Engineer: The target is tryptophanase from Mycobacteriaceae, possibly just one domain of it: MSATTEHQIAWELADALNQHLTVEDRAVVYMNLGSAHHSAAIRRLLHVALRAQVGLSASILDQLQVWCRVCRREDDFAPLLARLRQPTSSRGLPRPGGVSRGMP

The starting nanobody, numbered sequentially along its chain, is: EVQLVESGGGLVQAGESLRLSCAASGSISSILAMGWYRQPPGKQREGVAAIHILGSAEYAESVKGRFAISKANAKNTVYLQMNSLRPEDTAVYYCKVYTLYGNYWGQGTQVTVSS

Predicted complex (target, then binder):
């Protein structure tokens, strides 16, 4: 499997999370993609996955980890990736009657 | 809703060129980007090229230098110029638009490159 480039990861992640994007999310994500700010688009998309409690596949998470190493983004993204590798039920469980933690 | 109509596919010989067109209609003011995907025989659909409303373009590595995406804003139409075609470019090519409210696919157009 060929190495996944930053822009390929960004577009694939946007497609995978499409049904969870609000209008505001879509504006932020696609405008950053159009401005070649792919890491900013990826950051927003990872926060969408956390907010919506969406499980990303191990394959996607592994690709993101490789991307972080190749592009030297580990300091920026390691905490987000660690949260995303946890089961969705343990990502800052909401209290009964509450909403999920932490809109970006 | 956005409706997409692709055209320009066909049968060509290796080394020749084709130009695909995709015209968008409907709720077009919300379009943020347009692009092309392709599905080769027996394989999964893959991205080919995309162009943002401000004009920046991105390409799959396999087509860089051979394919060019462009748009005519007055016509809400995106084009894919495909030069130096190879048999492995044989696929159904799909237009896709990315909007504030959702993404939409065209019907697909067949491109066949014989050796």
């Amino acid at each position: 499997m060929s190495a996944t480039t930053e822009h390929q990861i960004a577009w694939e992640l946007a497609d995978a999370l499409n049904q969870h994007l609000t209008v505001e999310d879509r504006a932020v994500v696609y405008m950053n993609l159009g401005s070649a700010h792919h890491s900013a688009a990826i950051r927003r998309l990872l926060h969408v996955a956390l907010r919506a409690q969406v499980g990303l596949s191990a394959s996607i998470l592994d690709q993101l980890q490789v991307w972080c190493r190749v592009c030297r983004r580990e300091d920026d993204f390691a905490p987000l990736l660690a949260r995303l590798r946890q089961p969705t039920s343990s990502r800052g469980l909401p209290r009964p009657g509450g909403v999920s933690r932490g809109m970006p | 809703e956005v409706q997409l109509v692709e055209s320009g596919g066909g049968l060509v010989q290796a080394g020749e060129s084709l130009r695909l067109s995709c015209a968008a209609s409907g709720s077009i003011s919300s379009i943020l980007a347009m692009g092309w995907y392709r599905q080769p025989p027996g394989k999964q659909r893959e991205g080919v090229a995309a162009i943002h409303i401000l004009g920046s373009a991105e390409y799959a590595e396999s087509v860089k230098g051979r394919f060019a995406i462009s748009k005519a804003n007055a016509k809400n139409t995106v084009y894919l110029q495909m030069n130096s075609l190879r048999p492995e470019d044989t696929a159904v090519y799909y237009c896709k638009v990315y909007t504030l409210y959702g993404n939409y696919w065209g019907q697909g157009t067949q491109v066949t490159v014989s050796s």

Analyst: All structures and binding effects here are computed estimates, and none has been tested experimentally.

Engineer: What does Y101D do in the binder's CDR3?

Analyst: The starting design has no reliable pose, so Tyr101 has no contacts to assign. The change is predicted to be damaging. The placement remains uncertain, leaving no structural explanation.

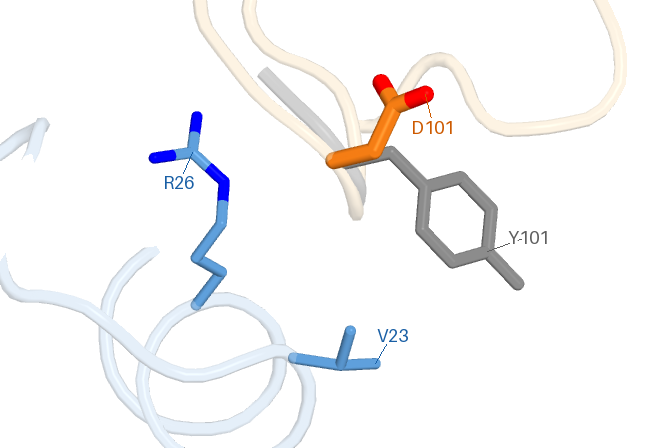
Y101D is shown near Val23 and Arg26, with the old side chain in gray, the new one in orange and target residues in blue. Only one of the repeated predictions is pictured each time, with dashes for its possible hydrogen bonds; the description keeps to bonds found in a majority of the models.

Engineer: What about H52L+Y98W, in CDR2 and CDR3 of the starting sequence?

Analyst: Neither His52 nor Tyr98 has known partners yet. This design is expected to be a weaker binder. It also lacks a credible pose, and the two effects cannot be separated.

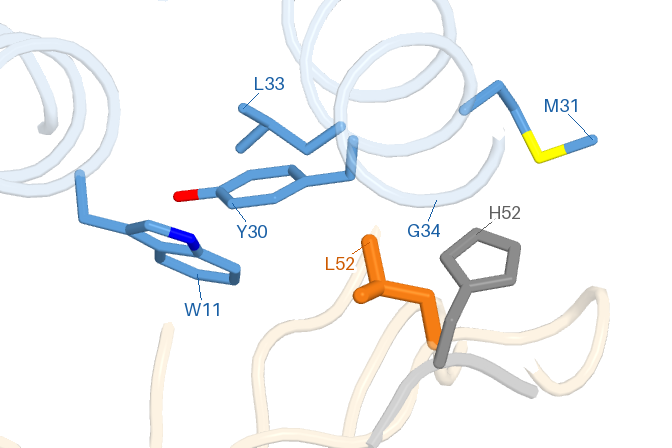
H52L is shown with target residues including Trp11, Tyr30 and Met31.

Engineer: And S56R+E58Y, both in CDR2?

Analyst: The contacts of Ser56 and Glu58 are likewise unknown. The pair is predicted to bind more tightly and becomes the parent sequence. A defined pose emerges, with Arg56 against the target's Ala36, while Tyr58 lies against its His7 and Trp11 and hydrogen bonds to its Leu33 backbone. The larger side chains may help seat CDR2, though neither can be credited alone.

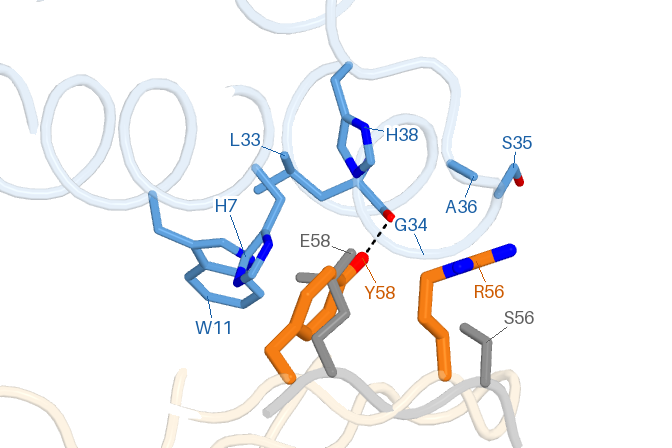
S56R+E58Y is shown with the target's His7, Trp11, Leu33 and Ala36.

Engineer: With those in place, how does H52F+L100Y fare?

Analyst: His52 touches the target's Tyr30, Met31 and Gly34 and hydrogen bonds to the Tyr30 backbone. Leu100, in CDR3, meets the target's Val23 and Ala27, and its backbone bonds to Arg26. The design is predicted to bind worse, and its pose becomes uncertain. Phenylalanine cannot make histidine's hydrogen bond, and tyrosine may crowd leucine's patch, so either could be responsible.

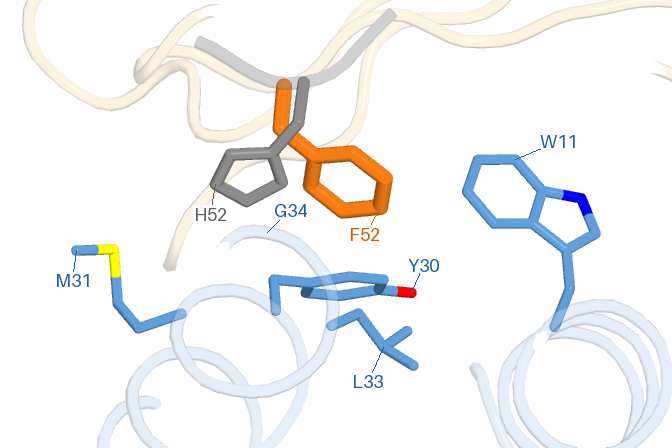
H52F is shown beside the target's Tyr30, Met31 and Gly34.

Engineer: What happens with N103E in CDR3?

Analyst: Asn103 hydrogen bonds to the target's Arg26. Glutamate is predicted to be damaging, and no dependable pose remains. A salt bridge might seem likely, but the longer side chain may fit poorly or be repelled by the target's nearby Asp15.

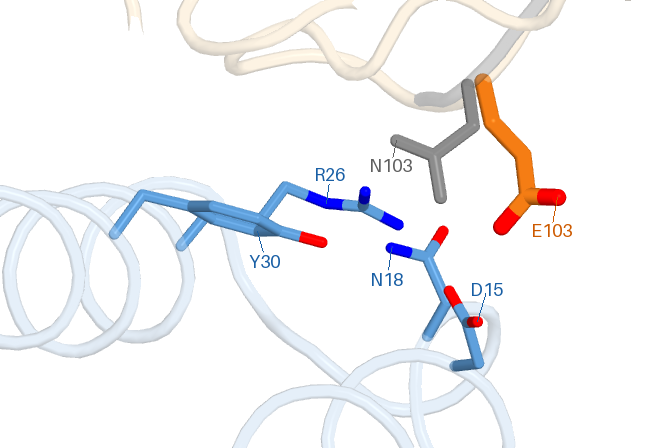
N103E is shown with the target's Asp15, Asn18 and Arg26.

Engineer: How about Y98N?

Analyst: Tyr98 rests against the target's Trp11 and Tyr30. The change is predicted to be advantageous and joins the parent sequence. Asn98 keeps both contacts and adds a hydrogen bond to Tyr30. The binder's Tyr37 and His52 gain hydrogen bonds to the target's Trp11 and His7, respectively, and its Leu32 reaches Arg26. His52 leaves the target's Met31, and CDR3 loses its backbone bonds to Arg26. A smaller polar residue seems to let the surfaces settle together differently.

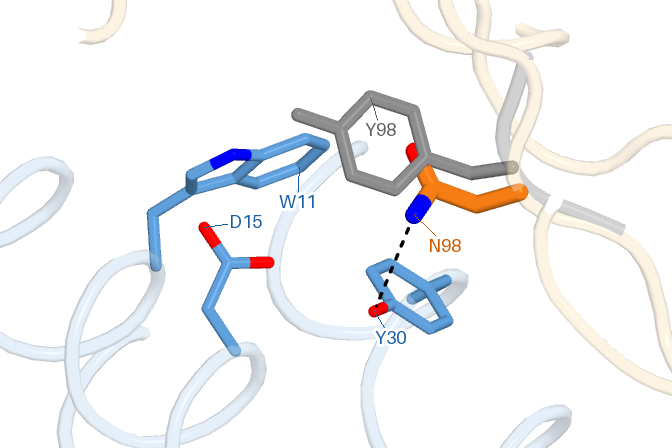
Y98N is shown with the target's Trp11, Asp15 and Tyr30.

Engineer: What does Y58R+G102S do to that parent sequence?

Analyst: Tyr58 now touches the target's His7 and hydrogen bonds to its His38 and Leu33 backbone, while Gly102 in CDR3 only grazes its Arg26. The design is predicted to bind far more weakly, with no trustworthy pose. Arginine may suit the histidines poorly, or the loop may need glycine's flexibility.

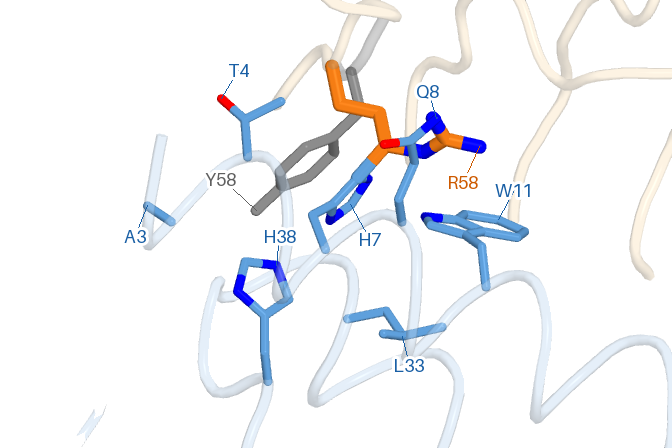
Y58R is shown with the target's His7, Trp11, Leu33 and His38.

Engineer: And N103S?

Analyst: Asn103 now hydrogen bonds to both Asn18 and Arg26 on the target. Serine is expected to give a weaker binder. It keeps only the Asn18 bond, and the binder's Tyr37 and His52 lose their bonds to Trp11 and His7. With glutamate also unfavorable, asparagine's neutral amide seems well sized to bridge these partners.

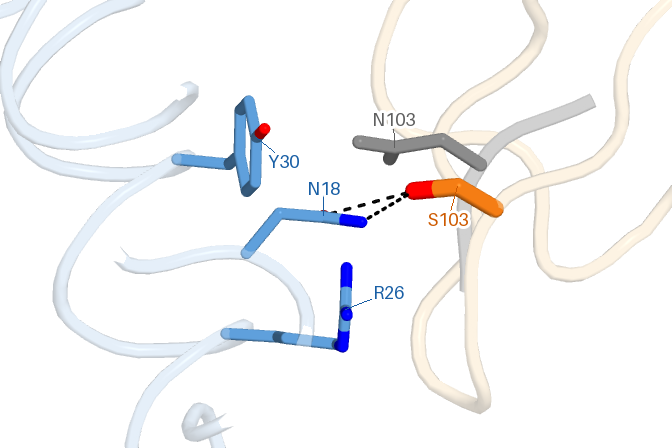
N103S is shown with the target's Asn18, Arg26 and Tyr30.

Engineer: What comes of H52N?

Analyst: His52 hydrogen bonds to the target's His7 and sits against its Trp11, Leu33 and Gly34. The change is predicted to be severely damaging. Asn52 makes just a hydrogen bond to the target's Leu33 backbone, which the binder's Tyr58 gives up. The binder's Arg56 also loses its Gly34 bond and Ala36 contact. Asparagine is polar but probably too small to replace the ring's packing.

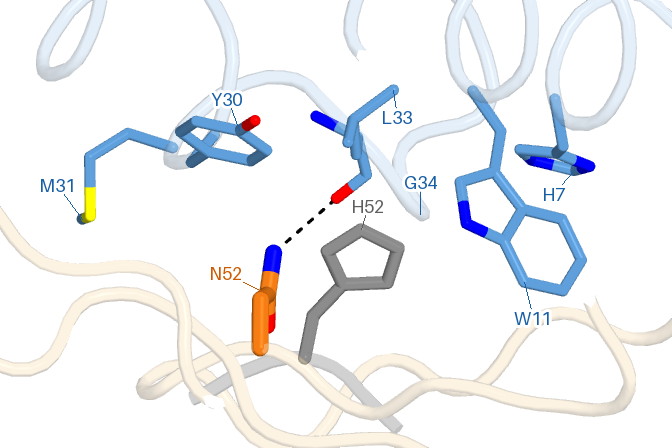
H52N is shown with the target's His7, Trp11, Leu33 and Gly34.

Engineer: Over in CDR1, what about L32E?

Analyst: Leu32 lies against the target's Arg26 and Tyr30. The design is predicted to bind much worse and has no convincing pose. Leucine likely covers the tyrosine ring and arginine's nonpolar stem, where burying a carboxylate would be costly.

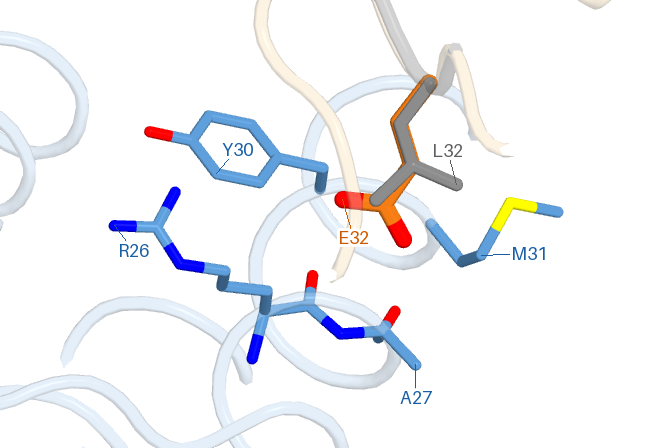
L32E is overlaid on the parent sequence's pose, beside the target's Arg26 and Tyr30.

Engineer: How does L100E+G102R do?

Analyst: Leu100 covers the target's Val23 and Ala27, and Gly102 brushes its Arg26. This is expected to be a far weaker binder, and it cannot be placed reliably. Glutamate would put charge on a hydrophobic patch, and arginine would bring like charges together. Either or both may explain it.

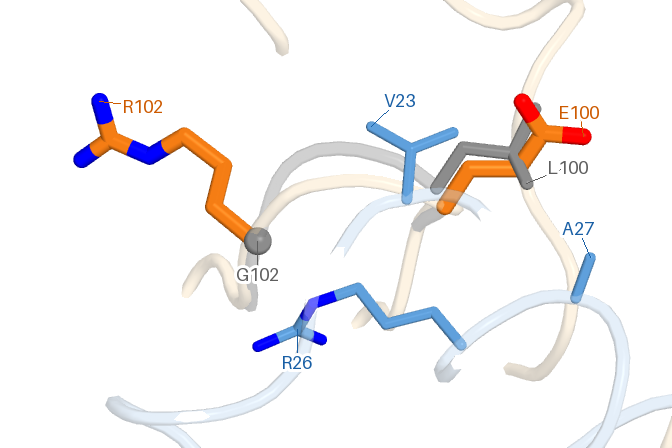
L100E+G102R is overlaid on the parent sequence's pose, near the target's Val23, Arg26 and Ala27.

Engineer: What about R56Y?

Analyst: Arg56 contacts the target's Gly34 and Ala36 and hydrogen bonds to the Gly34 backbone. With tyrosine, the design is predicted to bind more weakly. Tyr56 touches only Gly34, without the bond, and the binder's Leu32 leaves Arg26. A flexible hydrogen bond donor probably suits this helix end, where backbone carbonyls tend to be exposed, better than a rigid ring.

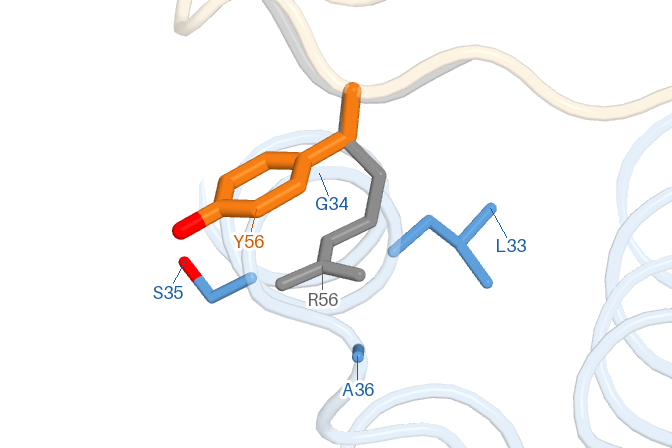
R56Y is shown with the target's Leu33, Gly34, Ser35 and Ala36.

Engineer: And Y58G?

Analyst: Tyr58 packs against the target's His7 and bonds to its His38 and Leu33 backbone. The change is predicted to be highly damaging, and the pose is no longer dependable. Glycine has no side chain for those contacts and may also loosen the binder's strand.

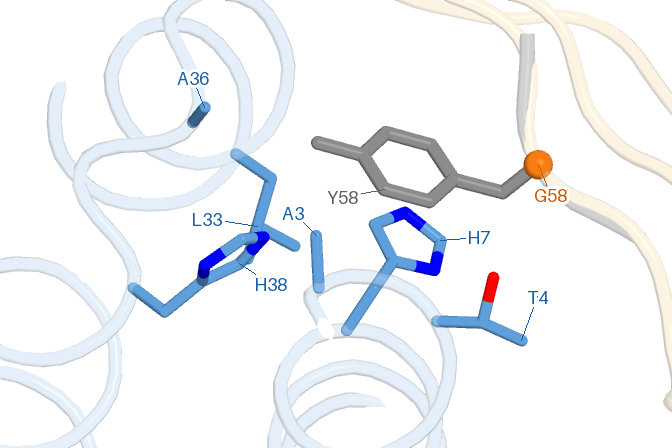
Y58G is overlaid on the parent sequence's pose, near the target's His7, Leu33 and His38.

Engineer: What does H52Y do?

Analyst: His52 has its hydrogen bond to the target's His7 and its contacts with Trp11, Leu33 and Gly34. This design is predicted to bind better, so it becomes the parent sequence. Tyr52 keeps the His7 bond and packs against His7, Tyr30, Leu33 and Gly34. The binder's Glu61 reaches the target's Thr4 and its Thr99 backbone regains Arg26, although its Asn98 leaves Trp11. A larger ring that still hydrogen bonds seems to span the target's two helices well.

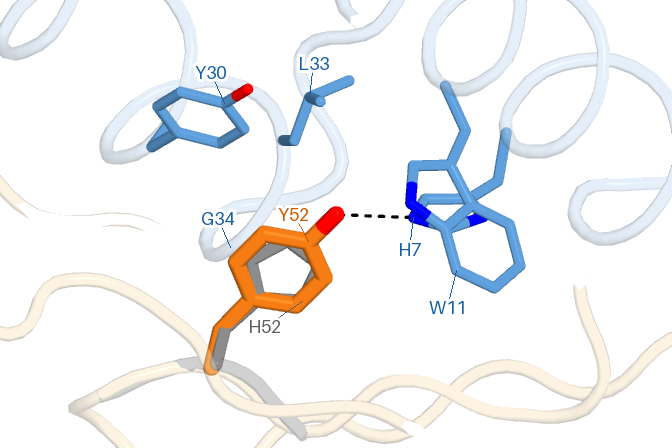
H52Y is shown with the target's His7, Tyr30, Leu33 and Gly34.

Engineer: From there, what about Y52I+G102D?

Analyst: Tyr52 makes the contacts just described, and Gly102 still skims the target's Arg26. The pair is predicted to bind far worse. Ile52 retains Tyr30, Leu33 and Gly34 but loses His7, and the binder's Tyr37 parts from Trp11. Asp102 forms no salt bridge and scarcely meets Arg26. Losing the polar ring is a plausible cause, but aspartate may contribute.

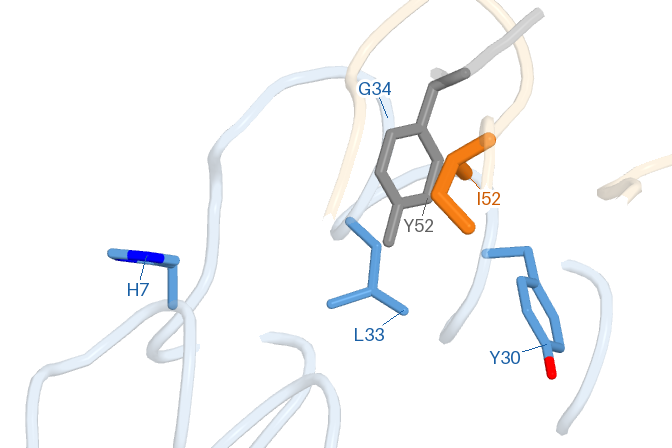
Y52I is shown with the target's His7, Tyr30, Leu33 and Gly34.

Engineer: How does Y59L in CDR2 fare?

Analyst: Tyr59 makes only glancing contact with the target's Thr4. Leucine is predicted to be tolerated, with no clear gain, so the parent sequence stays. Leu59 is equally peripheral, which probably explains the indifference. The binder's Thr99 loses its backbone bond to Arg26 at no evident cost.

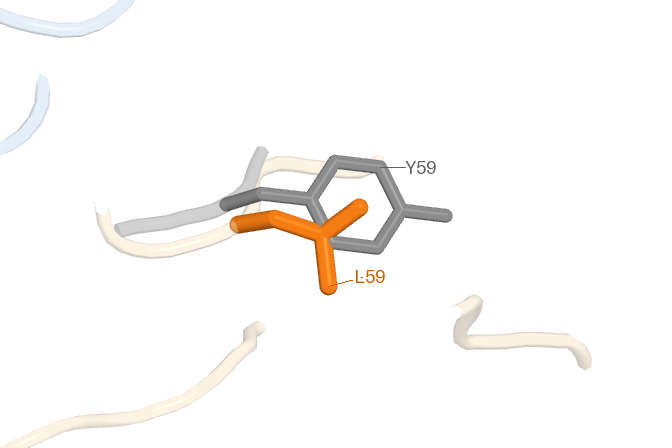
Y59L is shown alone, with no target residue close enough to draw.

Engineer: What about I53S+Y58E in CDR2?

Analyst: Ile53 touches the target's Met31. Tyr58 lies against its His7 and His38, bonding to His38 and the Leu33 backbone. The design is predicted to bind about as well and is not carried forward. Ser53 has no consistent contact, but Glu58 keeps both histidine contacts and the His38 bond. The binder's Arg56 takes over the Leu33 bond, and its Tyr52 bonds to Trp11 instead of His7, while its Tyr37 leaves Trp11. These exchanges may offset the losses. Glutamate is also the starting residue at 58, so tyrosine appears not to be essential in this setting.

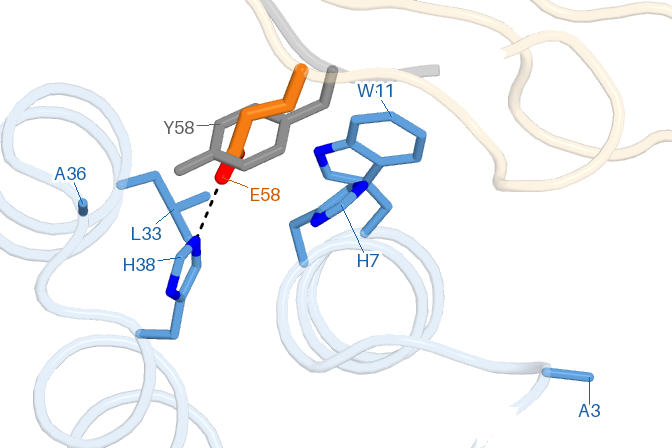
Y58E is shown with the target's His7, Trp11, Leu33 and His38.

Engineer: And A50R+T99P?

Analyst: Ala50, in CDR2, sits against the target's Trp11, and the backbone of Thr99, in CDR3, hydrogen bonds to its Arg26. The combination is predicted to be very damaging. Arg50 still touches Trp11, but Pro99 hardly reaches Arg26. The binder's Leu100 loses Ala27 and its Glu61 loses Thr4. Arginine may be too bulky, or proline may distort the loop.

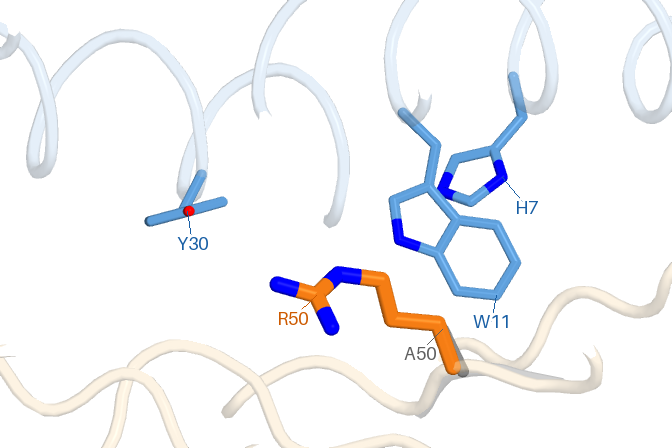
A50R is shown with the target's His7, Trp11 and Tyr30.

Engineer: What does Y58I do?

Analyst: Tyr58 contacts both target histidines and hydrogen bonds to His38 and the Leu33 backbone. Isoleucine is expected to make a weaker binder. It packs against His7 and Trp11 but makes neither bond. The binder's Arg56 picks up both while losing its own to Gly34, apparently an incomplete remedy. Given the glutamate result, a polar group reaching His38 seems preferable to hydrophobic packing alone.

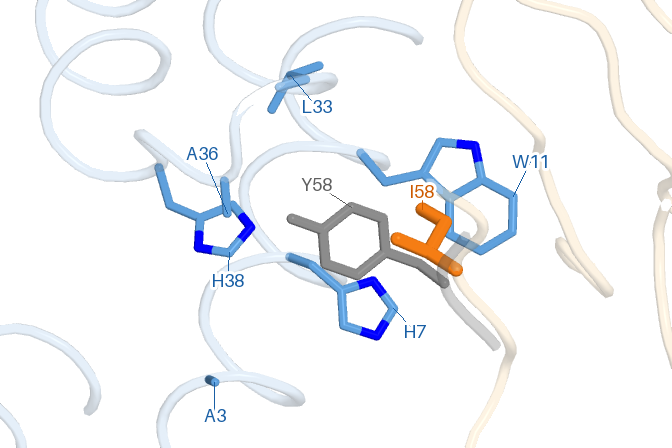
Y58I is shown with the target's His7, Trp11, Leu33 and His38.

Engineer: Which design is best overall?

Analyst: The one carrying H52Y+S56R+E58Y+Y98N, which has a confidently modeled interface and is predicted to bind far more tightly than the start. Its sequence is: EVQLVESGGGLVQAGESLRLSCAASGSISSILAMGWYRQPPGKQREGVAAIYILGRAYYAESVKGRFAISKANAKNTVYLQMNSLRPEDTAVYYCKVNTLYGNYWGQGTQVTVSS

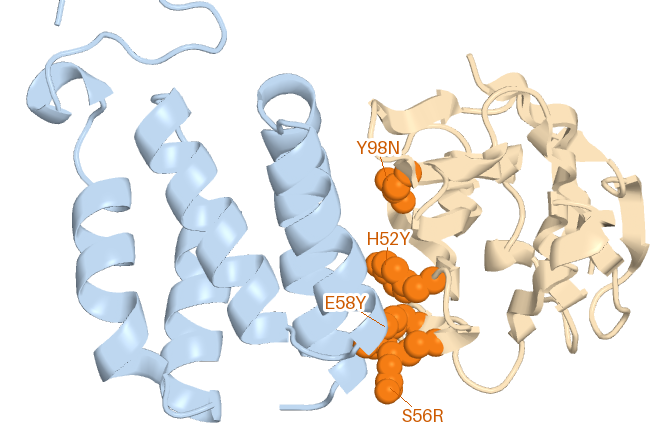
The final complex shows the target in pale blue and the binder in pale orange, with side chains that differ from the start as orange spheres.

Engineer: So what does this target want from a binder?

Analyst: The predictions favor a mix of packing and hydrogen bonds across its helices. In CDR2, they favor a hydrogen bonding ring at 52, tyrosine over histidine, between the target's His7 and Tyr30. Arginine at 56 suits the target's Gly34 backbone, and 58 prefers a side chain that can bond to its His38, such as tyrosine or possibly glutamate.

In CDR3, they favor asparagine at 98 for the target's Tyr30 and at 103 for its Asn18 and Arg26. The binder's Leu32 covers Arg26 and Tyr30, and its Leu100 covers Val23 and Ala27. Its Tyr37 bonds to the target's Trp11 and Asp15, and its Lys96 forms a salt bridge with Asp15, though no design varies either. Position 59 accepts leucine.

The predictions argue against asparagine at 52, tyrosine at 56, glycine or isoleucine at 58 and serine at 103. Acids at 32, 101 or 103 also fare poorly, despite the target's nearby Arg26. Replacing the binder's Ala50, Thr99, Leu100 or Gly102 looks risky too, though that evidence comes only from paired changes.